# Binder edits against a Eubacteriales prolyl-tRNA synthetase associated domain-containing protein

The target is a prolyl-tRNA synthetase associated domain-containing protein from Eubacteriales, or possibly one domain of it.

Target sequence: MILQKLDELKIPYQLYPHEPVQTMEDLAAIDETIGVPHCKNLFLCNRQETDFYLLLLQGQKAFRTASVSKQLGVSRLSFGSAENLWRLLRTMPGAISPLGLAFDTSHAVRLLIDRDLAGEEMICVHPLVNDASLVMRRSDLLGKFLDATGHRPIWVDIE

Starting binder sequence: DRRRILRRLLRFLRRVYERYGRFRPGTITFIYHDDDNNLFTYTIKFRQLKAAIERLERLRRRE

This is the structural model for those sequences.
Amino acid sequence: MILQKLDELKIPYQLYPHEPVQTMEDLAAIDETIGVPHCKNLFLCNRQETDFYLLLLQGQKAFRTASVSKQLGVSRLSFGSAENLWRLLRTMPGAISPLGLAFDTSHAVRLLIDRDLAGEEMICVHPLVNDASLVMRRSDLLGKFLDATGHRPIWVDIE
Amino acid sequence: DRRRILRRLLRFLRRVYERYGRFRPGTITFIYHDDDNNLFTYTIKFRQLKAAIERLERLRRRE
């Protein structure tokens, strides 16, 4: 359970259990109630499925996979499969989260963070389930958590 | 009706307890929808959740 890892790292968080999110309207209502909207979490890979990326950006922000590919200087990226998502990050579509990096022991997934998130003090993410939300300090995610997992973020500029 | 509402709430709280109940919790804030899709929030110390579930289970049996 990912909450155990946060407790072991002494990372404070606020947990918000809710009904499963099924629509964008459901998510918007939950975000308004929490007061910290969810990040958009995009699991991407190359055509050969040998290079994987997790992109974080503000939830309202538009993006295109072609634009991400160009900025990284890599061949065309597409969304990664549910099977690779489970294998690498131990989660499912609708619950994609940077907290899944705790299970990427081979460091097969590169974390990409849109620079617009740098101004956020708090970040709302899924705790690897679609019926709860978790709010924590961005500095704890990028510091204590990523230090423990051994991942280094790559900052990107989306659109 | 009241029985349906109580059953839904109890199922929701049990799911939360089963998933998170073995952690040493601070507070949690539930986000719950009623039958009319009104959104409610509750903030509770996690240690109180088991007792709340047991109280609701007793209430349901009296129904």

All structures and outcomes below are computed predictions that have not been checked by measurement.

## The binder's first helix, loop and strands

Design 1, Tyr20→His + Leu39→Val, is predicted to be a poorer binder than the starting sequence, which remains the parent sequence. In the parent, binder Tyr20 rests on target Leu3 and Leu15, and binder Leu39, in the second strand, on target Ala29 and Thr33. Both smaller replacements may weaken nonpolar packing, but the variant cannot be placed reliably on the target.

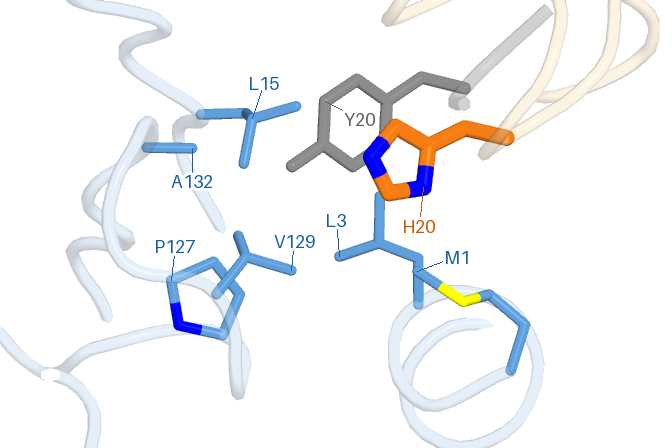
Tyr20→His, with the old side chain in gray, the new one in orange and target residues, including Leu3 and Leu15, in blue. Throughout, dashed lines are the polar contacts of just the one model drawn; the description keeps to bonds found in a majority of the models.

Design 2, Arg8→Gln + Tyr20→Glu, is expected to bind less strongly than the parent sequence. Binder Arg8, in the helix, only grazes target Glu19. The new pose is uncertain, but a charge beside the two target leucines is a plausible cost.

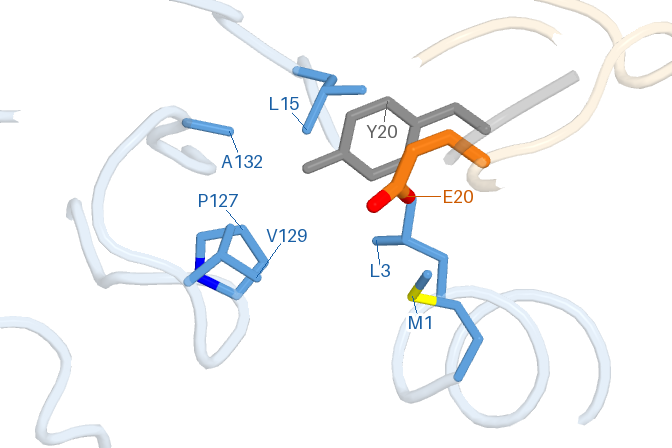
Tyr20→Glu laid onto the parent pose, near target Leu3 and Leu15.

Design 3 evaluates Phe23→Lys + Ile28→His, and the result is modelled as about as tight a binder as the parent sequence, which is kept. Binder Phe23 in the loop covers target Met1, Leu3 and Gln4, while binder Ile28 in the first strand meets target Leu15 and Pro17. Without a dependable pose, the tolerance of two polar replacements is unexplained.

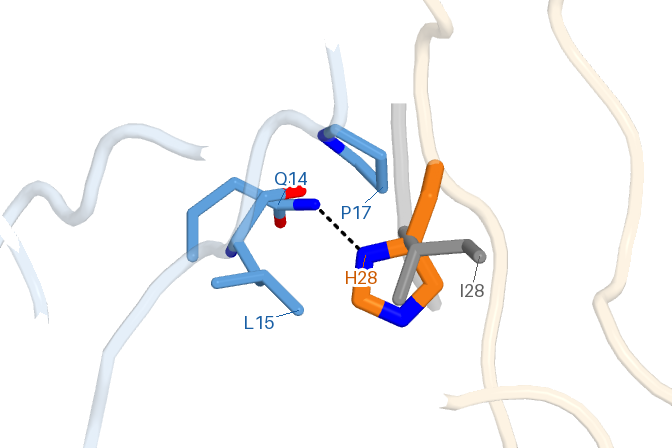
Ile28→His beside target Gln14, Leu15 and Pro17.

In predicted binding, design 4, Phe12→Tyr + Tyr20→Met, is essentially unchanged, and it is not adopted. Binder Phe12 in the helix lies against target Pro17 and His18. Tyrosine keeps that aromatic ring and methionine could suit the target leucines, although the variant's contacts are unresolved.

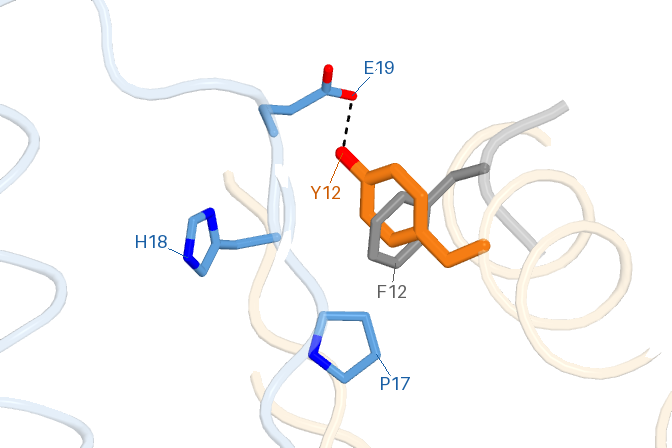
Phe12→Tyr beside target Pro17, His18 and Glu19.

In design 5, Tyr20→Lys + Ile28→Ala is predicted to be detrimental to binding. Both original side chains touch target Leu15. Charging one and shortening the other may leave that patch poorly covered, though no clear binding mode emerges.

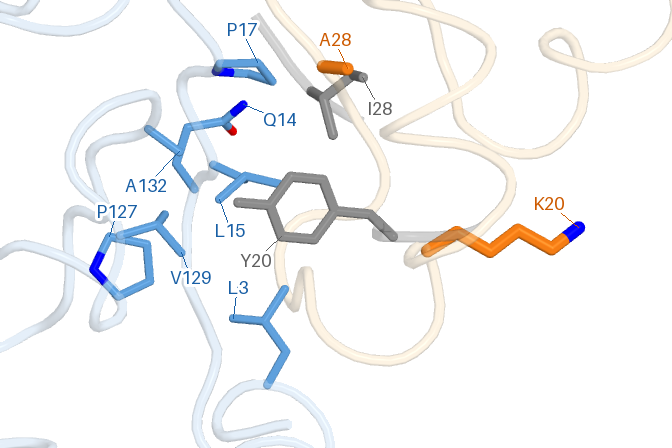
Tyr20→Lys + Ile28→Ala laid onto the parent pose, near target Leu3, Leu15 and Pro17.

The model estimates that Arg19→Glu + Phe23→Leu, design 6, diminishes binding. In the parent helix, Arg19 forms a salt bridge with target Asp131, which a glutamate would probably repel. The variant's position is unsettled, and the loss of the binder's Phe23 ring could also contribute.

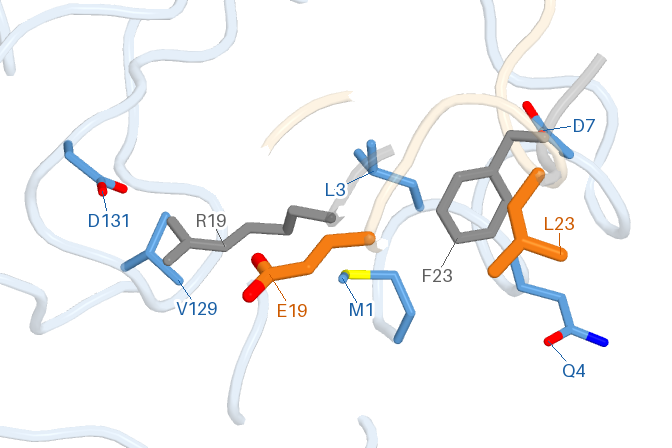
Arg19→Glu + Phe23→Leu laid onto the parent pose, near target Leu3, Gln4 and Asp131.

Against the parent sequence, Arg19→Phe + Ile31→Asn is predicted to leave design 7 a poorer binder. Ile31, in the binder's first strand, sits among target Tyr16, His18, Thr33 and Ile34. Polar asparagine may fit there badly, and phenylalanine cannot form the salt bridge to target Asp131, but no trustworthy pose confirms either explanation.

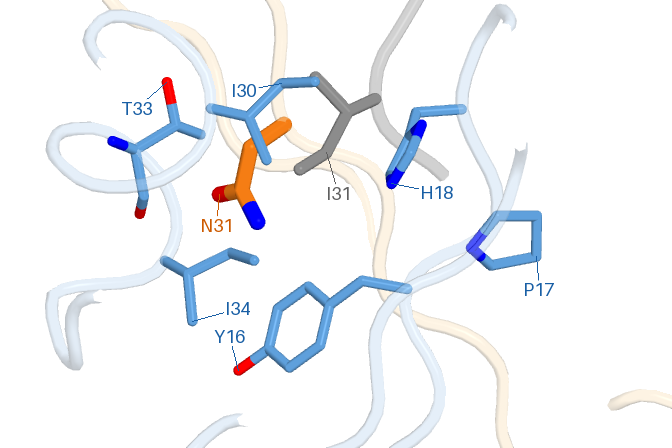
Ile31→Asn laid onto the parent pose, near target Tyr16, His18, Thr33 and Ile34.

Design 8, Ile28→Glu + Phe30→Asn, is computed to bind less strongly than the parent sequence. Both original strand residues press against target Pro17. The variant's placement is doubtful, but two polar side chains are presumably poor partners for the nonpolar proline ring.

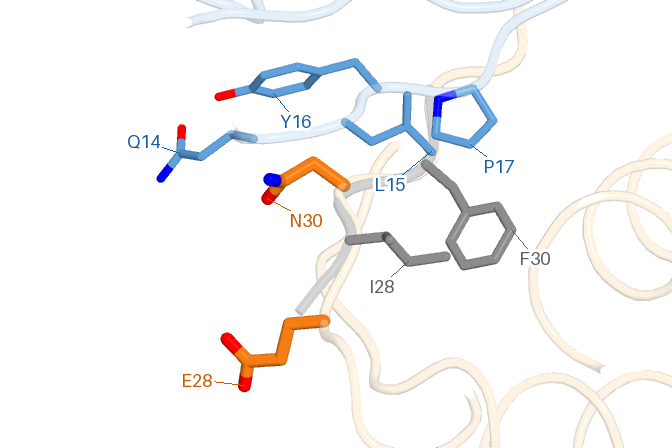
Ile28→Glu + Phe30→Asn beside target Leu15, Tyr16 and Pro17.

Design 9 evaluates Arg15→Lys, and the result is predicted to bind about as tightly as the parent sequence. Lysine keeps the salt bridge from the binder helix to target Asp131, suggesting that either positive side chain serves in this pose. The parent retains Arg15.

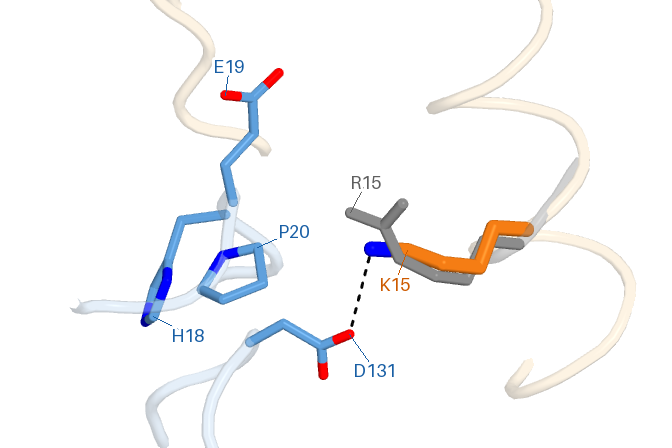
Arg15→Lys near target His18, Glu19 and Asp131.

In modelled binding, design 10, Ile31→Gly, is impaired. Besides packing its side chain, binder Ile31 makes a backbone hydrogen bond with target Pro17. Glycine removes the side chain and may loosen the strand. Although the pose is unclear, this single edit shows that the position matters in the model.

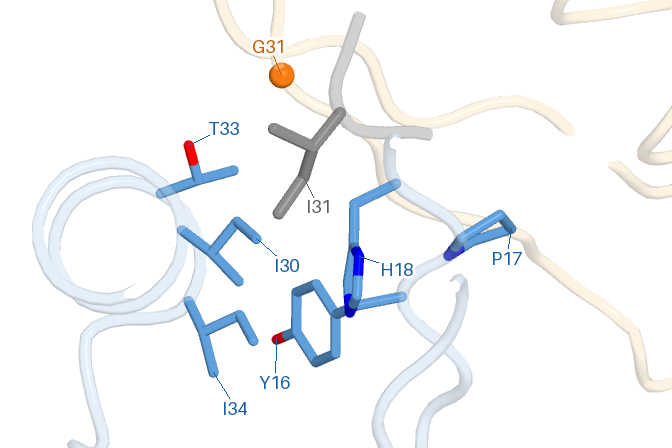
Ile31→Gly beside target Tyr16, Pro17, Thr33 and Ile34.

In design 11, Arg15→Ile + Tyr20→Glu is expected to be detrimental to binding. The pair removes a positive partner of target Asp131 and again puts an acid at the position facing target Leu3 and Leu15. Either could account for the loss, and the new contacts cannot be assigned.

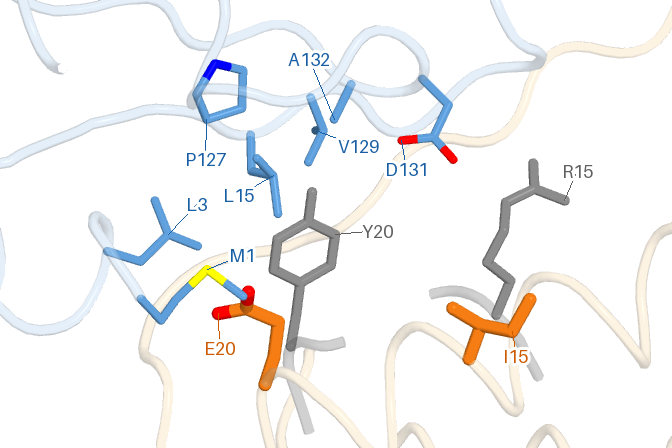
Arg15→Ile + Tyr20→Glu laid onto the parent pose, near target Leu3, Leu15 and Asp131.

The model estimates that Phe12→Tyr + Tyr20→Leu, design 12, diminishes binding. It differs from design 4 only in having leucine instead of methionine at binder position 20, so nonpolar character alone seems insufficient. Reach or shape may matter against the target leucines, though neither variant has a well-defined pose.

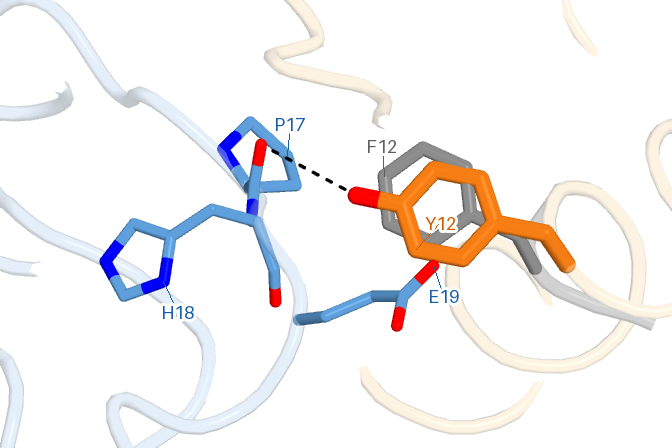
Phe12→Tyr next to target Pro17, His18 and Glu19.

## Strand pairing and the target's acidic residues

Against the parent sequence, Thr29→Val is predicted to make design 13 a far better binder, and it becomes the new parent. Binder Thr29 hydrogen-bonds to target Gln14, pairs its backbone with target Leu15 and touches target Tyr16. With valine the pose shifts: its backbone pairs with target Pro17 and Glu19, and it packs against target Thr33.

Elsewhere, binder Phe12 trades target Pro17 for Glu19, and binder Tyr20 gains packing on target Pro17 and a hydrogen bond to target Asp131. Binder Arg15 loses its salt bridge, and binder Ile28 leaves target Leu15. Valine keeps threonine's strand-favoring branched shape while replacing a hydroxyl with a methyl group. That may suit a buried position, but the gain cannot be traced to one contact.

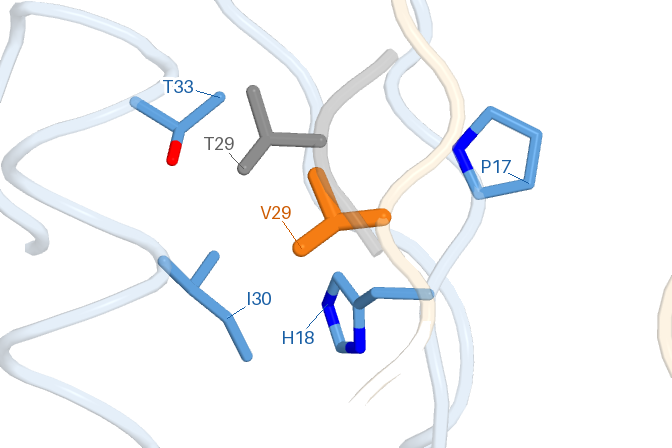
Thr29→Val with the old binder laid onto the new pose, near target Pro17, His18, Ile30 and Thr33.

Design 14, Arg19→Asn + Ile31→Lys, is expected to bind far less strongly than the new parent sequence. Binder Asn19 loses the salt bridge to target Asp131 and finds no lasting partner. Binder Ile31, which in this parent touches target Glu19, Asp26 and Ile30, gives way to a lysine that packs and forms a salt bridge with Asp26 alone. Hydrogen bonds from binder Val29 to target Glu19 and from binder His33 to target Asp26 also disappear. The new charge pair apparently cannot offset these losses.

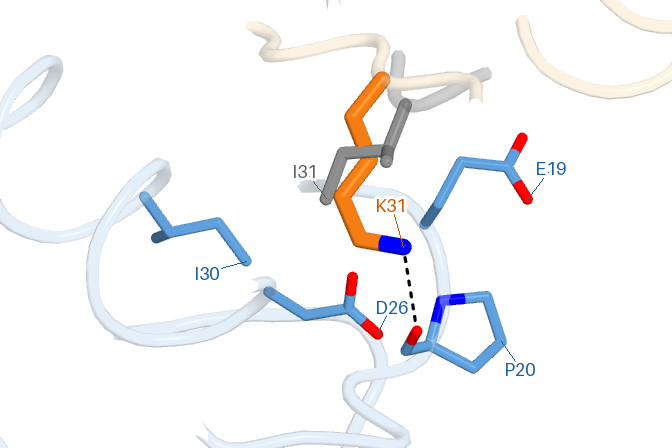
Ile31→Lys near target Glu19, Asp26 and Ile30.

Design 15 evaluates Arg19→Met + Phe30→Leu, and the result is modelled as a far looser binder than the parent sequence. Binder Met19 merely brushes target Val129, and binder position 30 moves from target Glu19 to Pro17. Binder Tyr20 loses its contacts with target Asp131 and Ala132. Binder Phe12 regains target Pro17, and binder Arg15 regains its salt bridge with target Asp131. Arg15 may therefore be no substitute for Arg19, although the second edit clouds that inference.

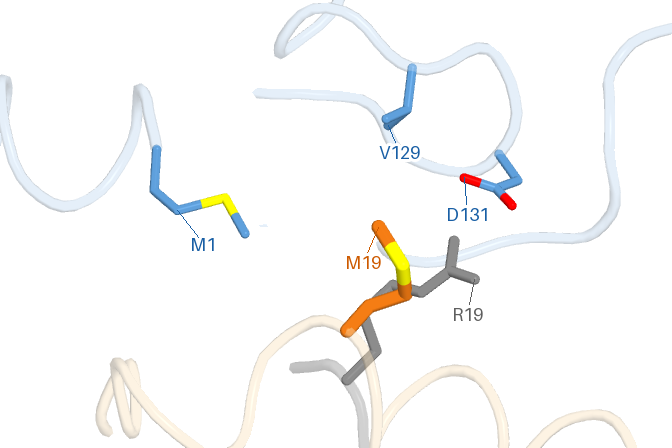
Arg19→Met near target Met1, Val129 and Asp131.

## Contacts at target His18 and the target's amino terminus

In predicted binding, design 16, Phe12→Leu + Phe23→Ala, is improved, and it becomes the parent sequence. Binder position 12 keeps target His18 but leaves Glu19, and binder position 23 keeps target Leu3 but leaves Met1. The pose shifts again, restoring the original strand pairing. Binder Arg15 now packs against target Asp131 and hydrogen-bonds to the backbones of target His18 and Asp131, while binder Tyr20 releases target Pro17 and Asp131. The smaller side chains may let the helix settle differently, but neither edit can be credited alone.

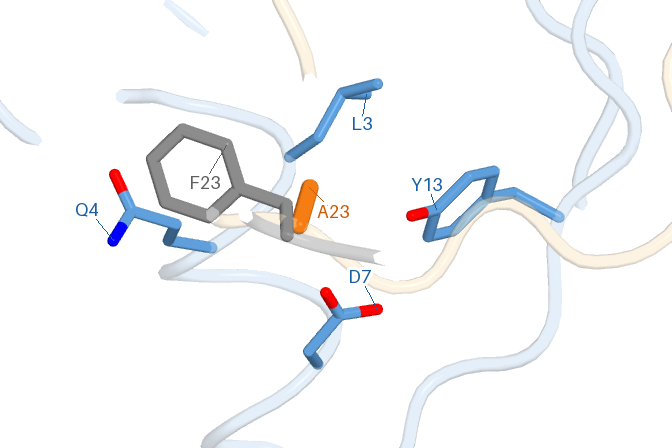
Phe23→Ala with the old binder laid onto the new pose, near target Leu3, Gln4, Asp7 and Tyr13.

In design 17, Ile28→Val is predicted to be roughly neutral for binding, and it is not carried forward. Isoleucine touches target Pro17, whereas valine touches both Leu15 and Pro17. The salt bridge from binder Arg8 to target Glu19 and the backbone hydrogen bond from binder Arg22 to target Gln4 are lost, perhaps cancelling the added packing.

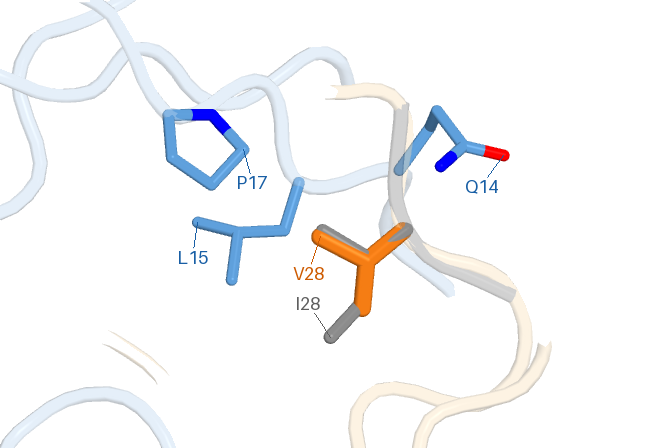
Ile28→Val beside target Gln14, Leu15 and Pro17.

## The interface as a whole

The best sequence is design 16, which carries Phe12→Leu + Phe23→Ala + Thr29→Val and is predicted to bind far better than the start, with a confidently modelled interface.

Final binder sequence: DRRRILRRLLRLLRRVYERYGRARPGTIVFIYHDDDNNLFTYTIKFRQLKAAIERLERLRRRE

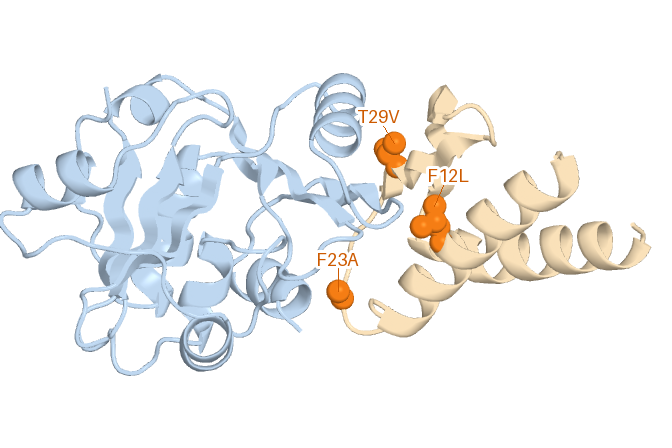
The final complex, with the target in pale blue, the binder in pale orange and the side chains that differ from the start as orange spheres.

The predictions favor a binder strand that pairs its backbone with target Leu15 and Pro17 and carries nonpolar side chains. Binder Val29, from the only edit that gives a gain alone, rests on target Tyr16. Binder Ile31 fits among target Tyr16, Ile30, Thr33 and Ile34, while binder Phe30 and isoleucine or valine at position 28 cover target Pro17.

On the binder's helix and loop, they favor positive side chains at positions 15 and 19 facing target Asp131, and Tyr20 against target Leu3 and Leu15. Aromatic rings appear unnecessary at binder positions 12 and 23, where leucine and alanine together do better.

They disfavor glycine at binder position 31. On the weaker evidence of paired edits, they also disfavor replacing binder Arg19, charging position 20, making position 31 polar, or making positions 28 and 30 polar together.